Biochemist: The target is an immunoglobulin V-set domain-containing protein from the Senegalese sole, Solea senegalensis, possibly just one domain of it. The binder is a 116-residue nanobody, and both chains are numbered sequentially, with no antibody scheme.

Target: MKTDLLFTFLFIQLSKACAEVLFRSLMENQSMELSCSLQRNLGSLTHLHLYHRGVQHQITLLSMADGGEVRLSPDHRGRMQFRGGLHSLHVNVTISHLEHSDTGLYMWELSYREMDNTDLIHSDTKVFLLVEGTGT

Starting nanobody: EVKLVESGGGLVQPGGSLRLSCAASGSISSFLMIGWYRQTPGKQRDLVADIILGEFLIYGDSVKGRFTISRDNTKNTVYLQMNSLKPEDTAVYYCYGLSKSFRRYWGQGTQVTVSS

Here is the predicted structure of the unmutated complex.
Amino acid sequence: MKTDLLFTFLFIQLSKACAEVLFRSLMENQSMELSCSLQRNLGSLTHLHLYHRGVQHQITLLSMADGGEVRLSPDHRGRMQFRGGLHSLHVNVTISHLEHSDTGLYMWELSYREMDNTDLIHSDTKVFLLVEGTGT
Amino acid sequence: EVKLVESGGGLVQPGGSLRLSCAASGSISSFLMIGWYRQTPGKQRDLVADIILGEFLIYGDSVKGRFTISRDNTKNTVYLQMNSLKPEDTAVYYCYGLSKSFRRYWGQGTQVTVSS
């Protein structure tokens, strides 16, 4: 009966949603590495985005598109590096020289093209970063 | 300036329940992060539960499924419902907030003791 597999999948998804956000606490001027695992069994990966949702608004830190350029946020260009691409097993982003404004929620978004030409949007684990400092 | 005041701690038997309250002197919608940490003597403070960006909930692994964080914006109060309490939940529980201006606020703490 396939209901047990579906129930297990839904339970895992609900558990992931409830524990989906990881908490990280780092100091100013340290570096953070974020990693996203790419699941090739979901179809053809066409887009990957990394978002930062801070105090005021959400920005796109990294954008990759199949056949397109990789774009990095201008505000982080000198402090952000990435490894990997849409055909890798992982994409890793390192943000160096952390500032208080780097505090916030980091979210991956993956877009897959399925065989029936529909798109599947998949979100990986979210990370909430608290940047602590010696500052006042 | 915002102040955080905890209440609701006390002595409870294993398997019992408690509800902690954290009253804020200002709007809790001004917080990027607000929630609960706990500390036992000789150990560092551990995450219990947080509300992030007013919508995302985080729980420590040891309390997931047993504790529930919630809020009432009209009362500027954050709650921690603690069910199925165990002796290892014994700690001082602190309300903690990080404002959108990145200021950190700690309450004075409330003692929770779980013992037979």
């Amino acid at each position: 009966m396939k209901t047990d597999l579906l129930f297990t999948f839904l339970f895992i998804q609900l558990s992931k949603a409830c524990a989906e956000v990881l908490f990280r606490s780092l100091m100013e001027n340290q570096s953070m590495e974020l990693s996203c695992s790419l699941q090739r069994n979901l179809g053809s990966l066409t887009h990957l985005h990394l978002y930062h949702r801070g105090v005021q608004h959400q920005i796109t830190l990294l954008s990759m598109a199949d056949g397109g350029e990789v774009r990095l946020s201008p505000d982080h260009r000198g402090r952000m590096q990435f490894r990997g691409g849409l055909h890798s097993l992982h994409v890793n982003v390192t943000i160096s020289h952390l500032e208080h404004s780097d505090t916030g929620l980091y979210m991956w978004e993956l877009s897959y093209r399925e065989m029936d030409n529909t798109d599947l949007i998949h979100s990986d684990t979210k990370v909430f970063l608290l940047v602590e400092g010696t500052g006042t | 300036e915002v102040k955080l005041v905890e209440s609701g701690g006390g002595l409870v038997q294993p398997g019992g329940s408690l509800r902690l309250s954290c009253a804020a002197s200002g709007s809790i919608s001004s917080f990027l992060m607000i929630g609960w940490y706990r500390q036992t003597p000789g150990k560092q403070r551990d995450l219990v539960a947080d509300i992030i960006l007013g919508e995302f909930l985080i729980y420590g692994d040891s309390v997931k499924g047993r504790f529930t964080i919630s809020r009432d914006n009209t009362k500027n109060t954050v709650y921690l419902q603690m069910n199925s309490l165990k002796p290892e939940d014994t700690a001082v529980y602190y309300c903690y907030g990080l404002s959108k201006s990145f200021r950190r606020y700690w309450g004075q703490g409330t003692q929770v003791t779980v013992s037979s």

What does the site look like?

Structural biologist: The target's strands present hydrophobic F23, L105, F128 and L130, along with charged R53 and E132. Nearby are loop residues V21, G54, V55, Q56 and T103, and helical H100 and S101. Every structure and outcome here is computed, with nothing measured.

Biochemist: Each step changes the parent, the best design so far. What happens with L53->A, L57->W and I58->L in CDR2?

Structural biologist: They are predicted to destabilize the complex. In the parent, binder L53 rests against target R53 and binder I58 against target V21, while L57 has no steady partner. The variant cannot be placed reliably, so no single substitution can be blamed.

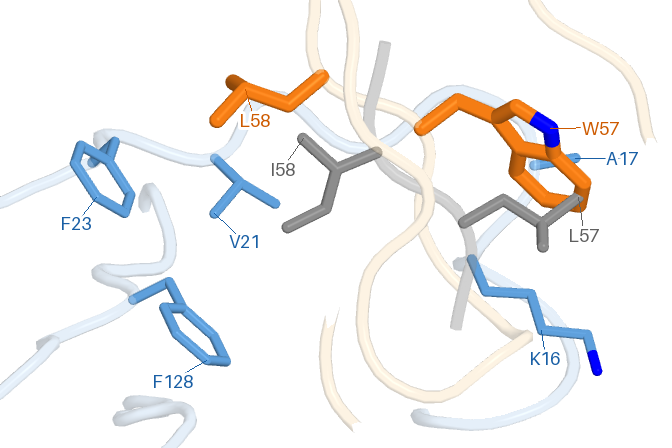
I58->L and L57->W near target V21, F23 and F128, with old side chains gray, new ones orange and target residues blue. Dashes in these pictures mark polar contacts in a single prediction; the discussion ignores those that don't recur across predictions.

Biochemist: And I52->V and L53->R in CDR2, with L98->N in CDR3?

Structural biologist: The predicted effect is negative. The original residues meet target F128, R53 and L130, respectively, and the variant's pose is uncertain. Trimming or polarizing hydrophobic side chains may cost burial, and the new arginine could repel target R53.

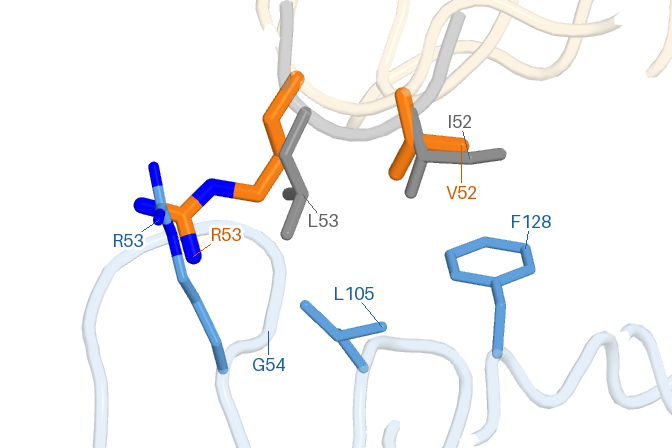
L53->R and I52->V overlaid on the parent's pose, with target R53, L105 and F128.

Biochemist: What about Y96->L and F102->P in CDR3?

Structural biologist: This pair is predicted to destabilize the complex. Binder Y96 only grazes target L130, but F102 lies against target V55, H100 and T103. Proline removes that aromatic surface and constrains the backbone, which may explain why no clear pose emerges.

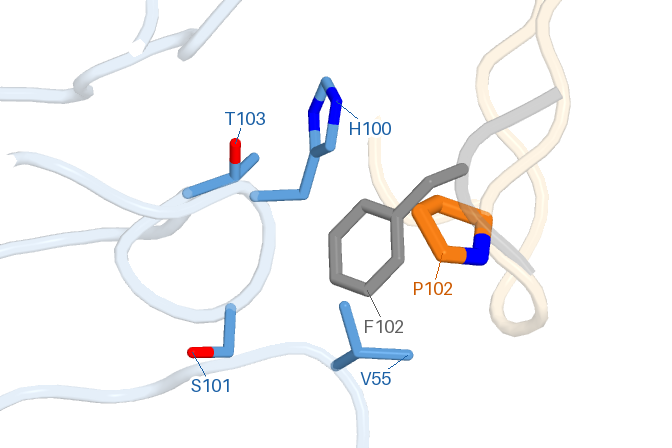
F102->P with target V55, H100, S101 and T103.

Biochemist: Suppose the step is L32->I in CDR1 with F102->Y.

Structural biologist: The predicted effect is neutral, so the parent stays. Binder I32 keeps target V55 but loses F128. Tyrosine retains the phenylalanine's partners and adds target S101, suggesting room for a hydroxyl there.

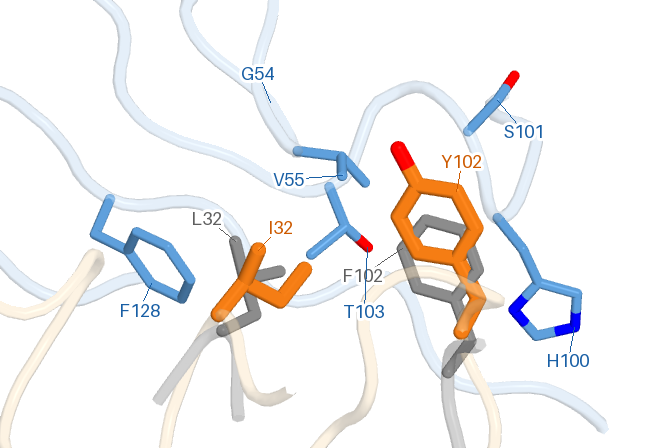
F102->Y and L32->I with target V55, H100, S101, T103 and F128.

Biochemist: How do F56->I and I58->T in CDR2 fare with Y96->T?

Structural biologist: Together they are predicted to destabilize the complex. Binder F56 covers target L105 and K126, I58 meets V21, and Y96 brushes L130. All become smaller, plausibly losing nonpolar surface, but the new pose is too doubtful to confirm that.

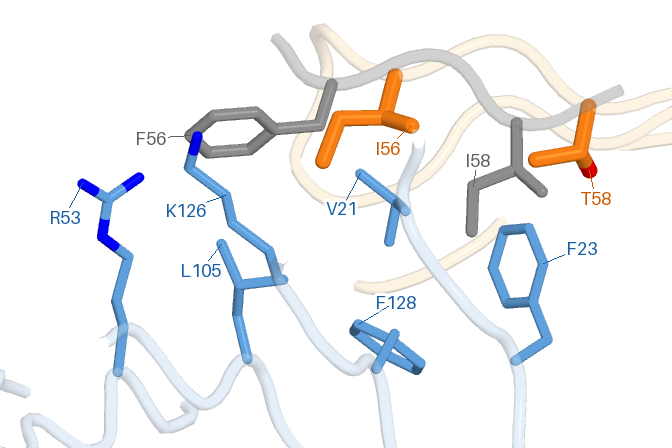
F56->I and I58->T with target V21, F23, L105 and K126.

Biochemist: And L32->N with Y96->R?

Structural biologist: The predicted effect is negative. Binder L32 sits against target V55 and F128, and Y96 is near L130. An amide and a charge may suit those greasy neighbors poorly, though the variant gives no dependable pose to inspect.

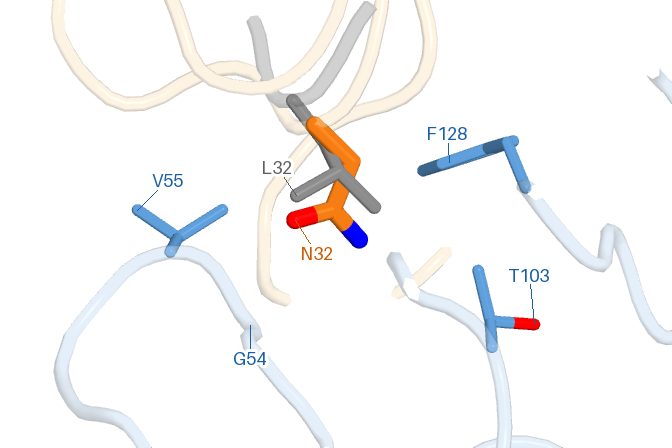
L32->N with target G54, V55, T103 and F128.

Biochemist: What does I58->R do alone?

Structural biologist: It is predicted to stabilize the complex, and becomes the parent. Where isoleucine met target V21, arginine lies against F23, perhaps because its longer chain reaches the ring. Binder L53 also trades target R53 for F128, while binder L32 lets go of F128.

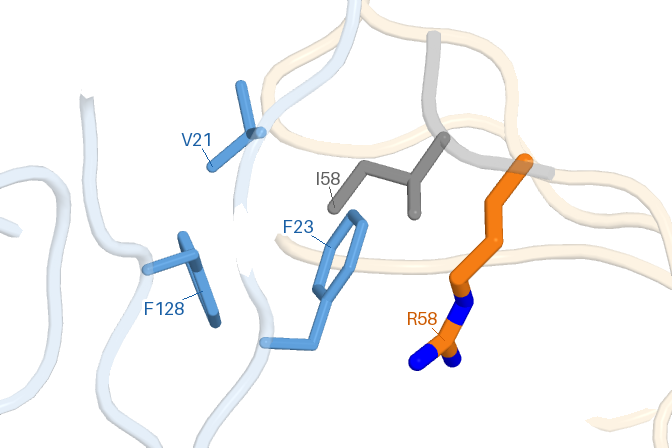
I58->R with target V21, F23 and F128.

Biochemist: How about I52->L with R103->N in CDR3?

Structural biologist: Predicted stability is essentially unchanged, and neither is kept. Leucine holds target F128 but drops the isoleucine's contact with F23. Binder position 103 has no steady partner either way. Elsewhere, binder L53 regains target R53, and F102 moves from target V55 to L130.

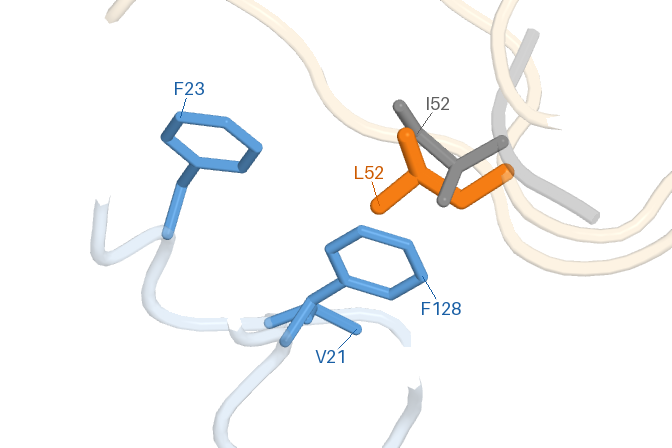
I52->L with target V21, F23 and F128.

Biochemist: And R58->T?

Structural biologist: That substitution is predicted to destabilize the complex. The parent's arginine leans on target F23, and with threonine the binder has no well-defined placement. A short, branched side chain probably cannot span the gap.

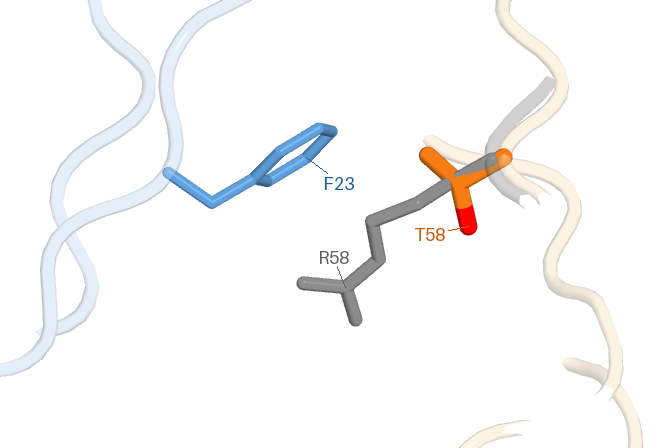
R58->T overlaid on the parent's pose, with target F23.

Biochemist: What comes of M33->F in CDR1?

Structural biologist: The predicted effect is neutral, and methionine stays. In this parent it touches target F128, and phenylalanine adds F23, while binder F102 exchanges target V55 for L130. The aromatic patch seems to accept either hydrophobic residue without rewarding the ring.

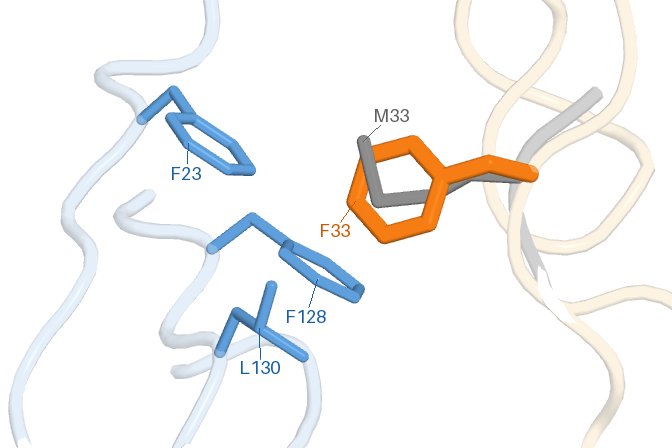
M33->F with target F23, F128 and L130.

Biochemist: What about I52->L and E55->D in CDR2, with K100->Q in CDR3?

Structural biologist: The predicted effect is positive, and all are carried forward. Binder L52 keeps target F128 but loses F23, and the shorter D55 preserves the salt bridge to target R53. Binder K100 rested on target V55, whereas glutamine only skims V55 and Q56.

The pose shifts too. Binder M33 takes up target L130 as L98 releases it, binder L53 gains target V55, and F102 swaps V55 for S101. The gain may come from this reseating, but no substitution can claim it alone.

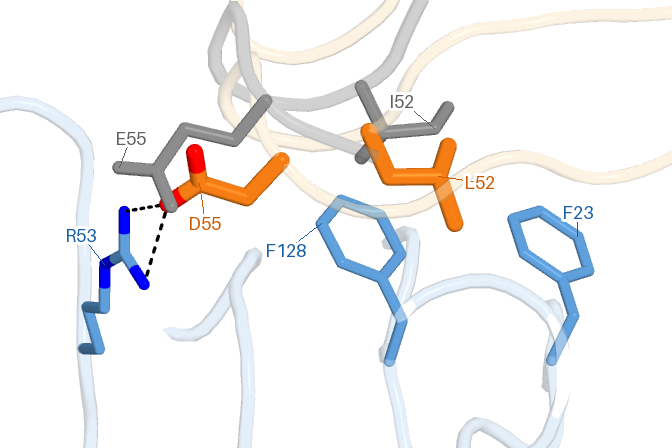
I52->L and E55->D with target F23, R53 and F128.

Biochemist: And L32->Y with F56->L?

Structural biologist: The pair is predicted to stabilize the complex, giving a new parent. Binder L32 touched only target V55, while tyrosine spreads across G54, V55 and T103. Binder L56 keeps target L105, giving up the phenylalanine's V21 and K126, and binder L53 gains a backbone hydrogen bond with target R53. A flat ring plausibly suits the exposed backbone at glycine, though the substitutions are not separated.

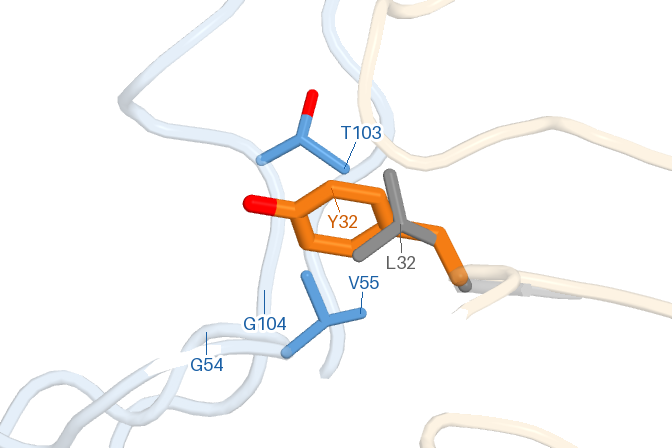
L32->Y with target G54, V55, T103 and G104.

Biochemist: What happens with L53->D and F102->Y?

Structural biologist: The predicted effect is strongly negative. Binder L53 is by now nestled among target R53, G54, V55, L105 and F128, and F102 meets H100, S101 and T103. The variant has no trustworthy pose. Since Y102 was tolerated in an earlier pairing, the likelier cause is a carboxylate in the leucine's largely hydrophobic niche.

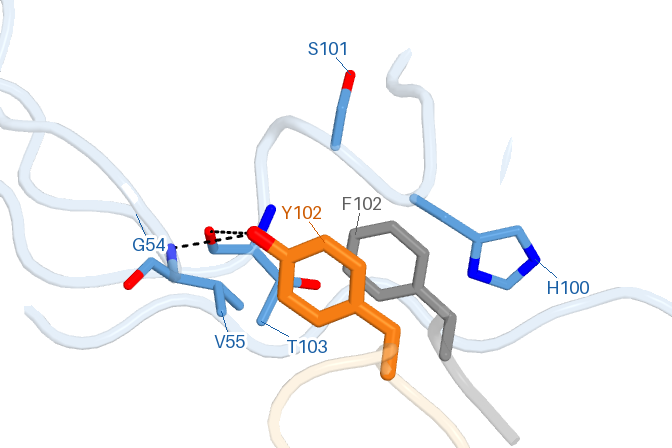
F102->Y with target V55, H100, S101 and T103.

Biochemist: How about Y32->F, with F102->L and R104->Q in CDR3?

Structural biologist: They are predicted to destabilize the complex greatly. Binder F32 keeps the tyrosine's partners and adds target F128, L102 trades target S101 for L130, and Q104 loses the arginine's salt bridge to target E132. The pose moves, with binder L98 reaching target F128, M33 leaving F128 and L130, and L53 leaving G54. The lost charge pair and displaced methionine may both contribute.

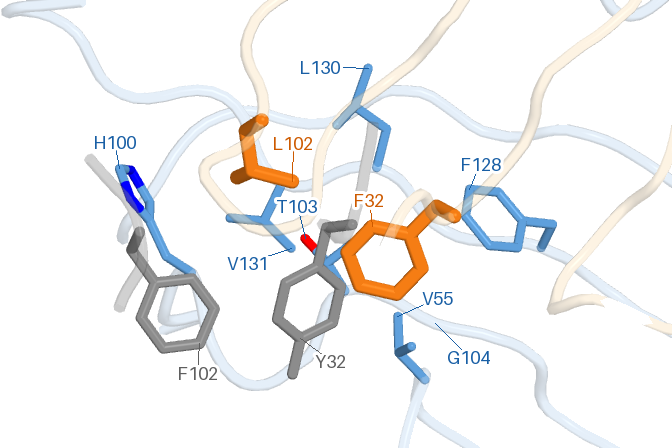
Y32->F and F102->L with target V55, H100, T103, F128 and L130.

Biochemist: And L56->V with Q100->S?

Structural biologist: No real change in stability is predicted, so the parent stands. Binder position 56 switches from target L105 to V21, and serine still brushes V55 but no longer Q56. Binder L53 gains target G104 and loses its backbone hydrogen bond. Both substituted positions seem to tolerate smaller residues.

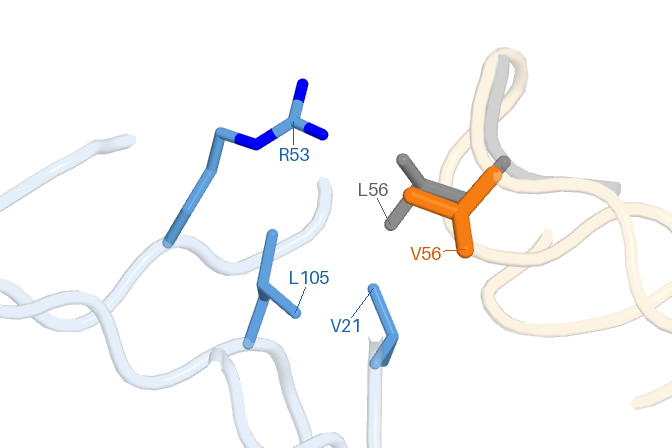
L56->V with target V21, R53 and L105.

Biochemist: What does R58->W do?

Structural biologist: Its predicted effect is strongly negative. Tryptophan keeps the arginine's contact with target F23 and adds a hydrogen bond to the backbone of V21. Binder L47 gains target F23 and Q100 settles against V55, while L53 loses G54. These contacts do not explain so large a penalty.

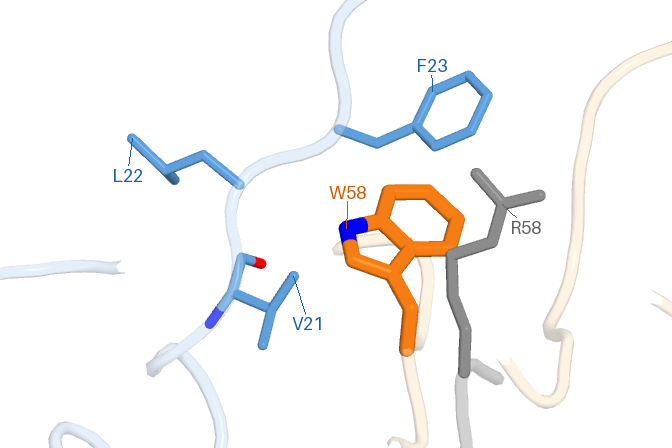
R58->W with target V21, L22 and F23.

Biochemist: And S30->A in CDR1 with R104->Q?

Structural biologist: This step is predicted to destabilize the complex. Binder position 30 grazes target V55 either way, but neutral glutamine makes only faint contact with target E132, where arginine formed a salt bridge. That loss is the likely cause, although it is not isolated.

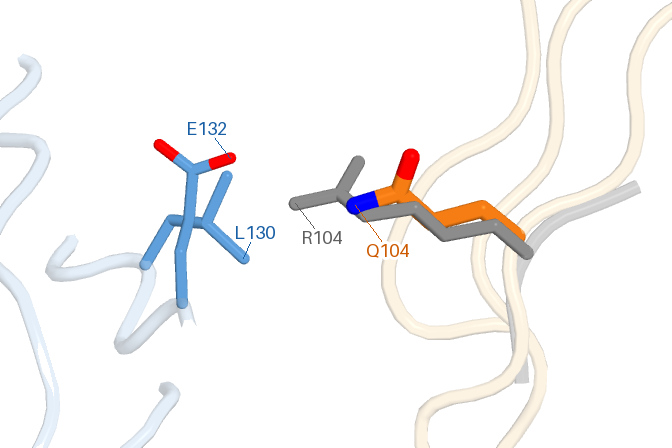
R104->Q with target L130 and E132.

Biochemist: What about Q100->Y?

Structural biologist: It is predicted to destabilize the complex severely. Glutamine skimmed target V55 and Q56, whereas tyrosine presses on V55. Binder L98 and F102 gain target L130, but Y32 loses G54 and M33 loses F128 and L130. Since serine was tolerated here, the ring's bulk may be levering CDR1 out of place.

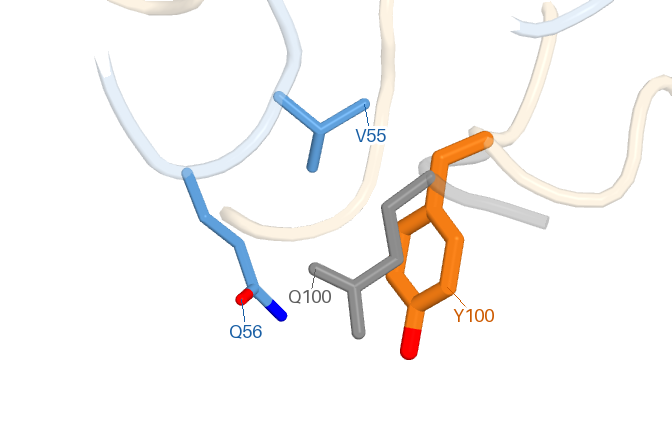
Q100->Y with target V55 and Q56.

Biochemist: Which design comes out best overall?

Structural biologist: The one carrying L32->Y, I52->L, E55->D, F56->L, I58->R and K100->Q. It is predicted to form a far more stable complex than the start, with moderate confidence in the interface.

Final nanobody: EVKLVESGGGLVQPGGSLRLSCAASGSISSFYMIGWYRQTPGKQRDLVADILLGDLLRYGDSVKGRFTISRDNTKNTVYLQMNSLKPEDTAVYYCYGLSQSFRRYWGQGTQVTVSS

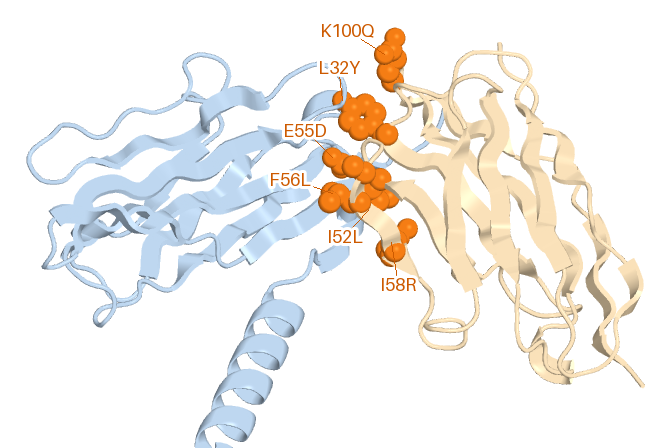
The whole final complex, with the target pale blue, the binder pale orange and side chains that differ from the start as orange spheres.

Biochemist: So what does this target want from a binder?

Structural biologist: The predictions favor a hydrophobic center, with binder M33, L52, L53 and L56 covering target F23, L105, F128 and L130. Rings at binder positions 32 and 102 suit the surfaces around target G54 and H100, respectively. Charge pairs flank these, with an acid at binder 55 for target R53 and arginine at binder 104 for target E132. Binder 58 favors arginine against target F23, the only gain traced to a single substitution, and binder 100 favors a modest polar residue.

The predictions argue most directly against threonine or tryptophan at binder 58 and tyrosine at 100. Combined steps also caution against shrinking or charging binder L53, replacing F102 with a nonaromatic residue, or neutralizing R104. Added contacts alone do not make a better design here.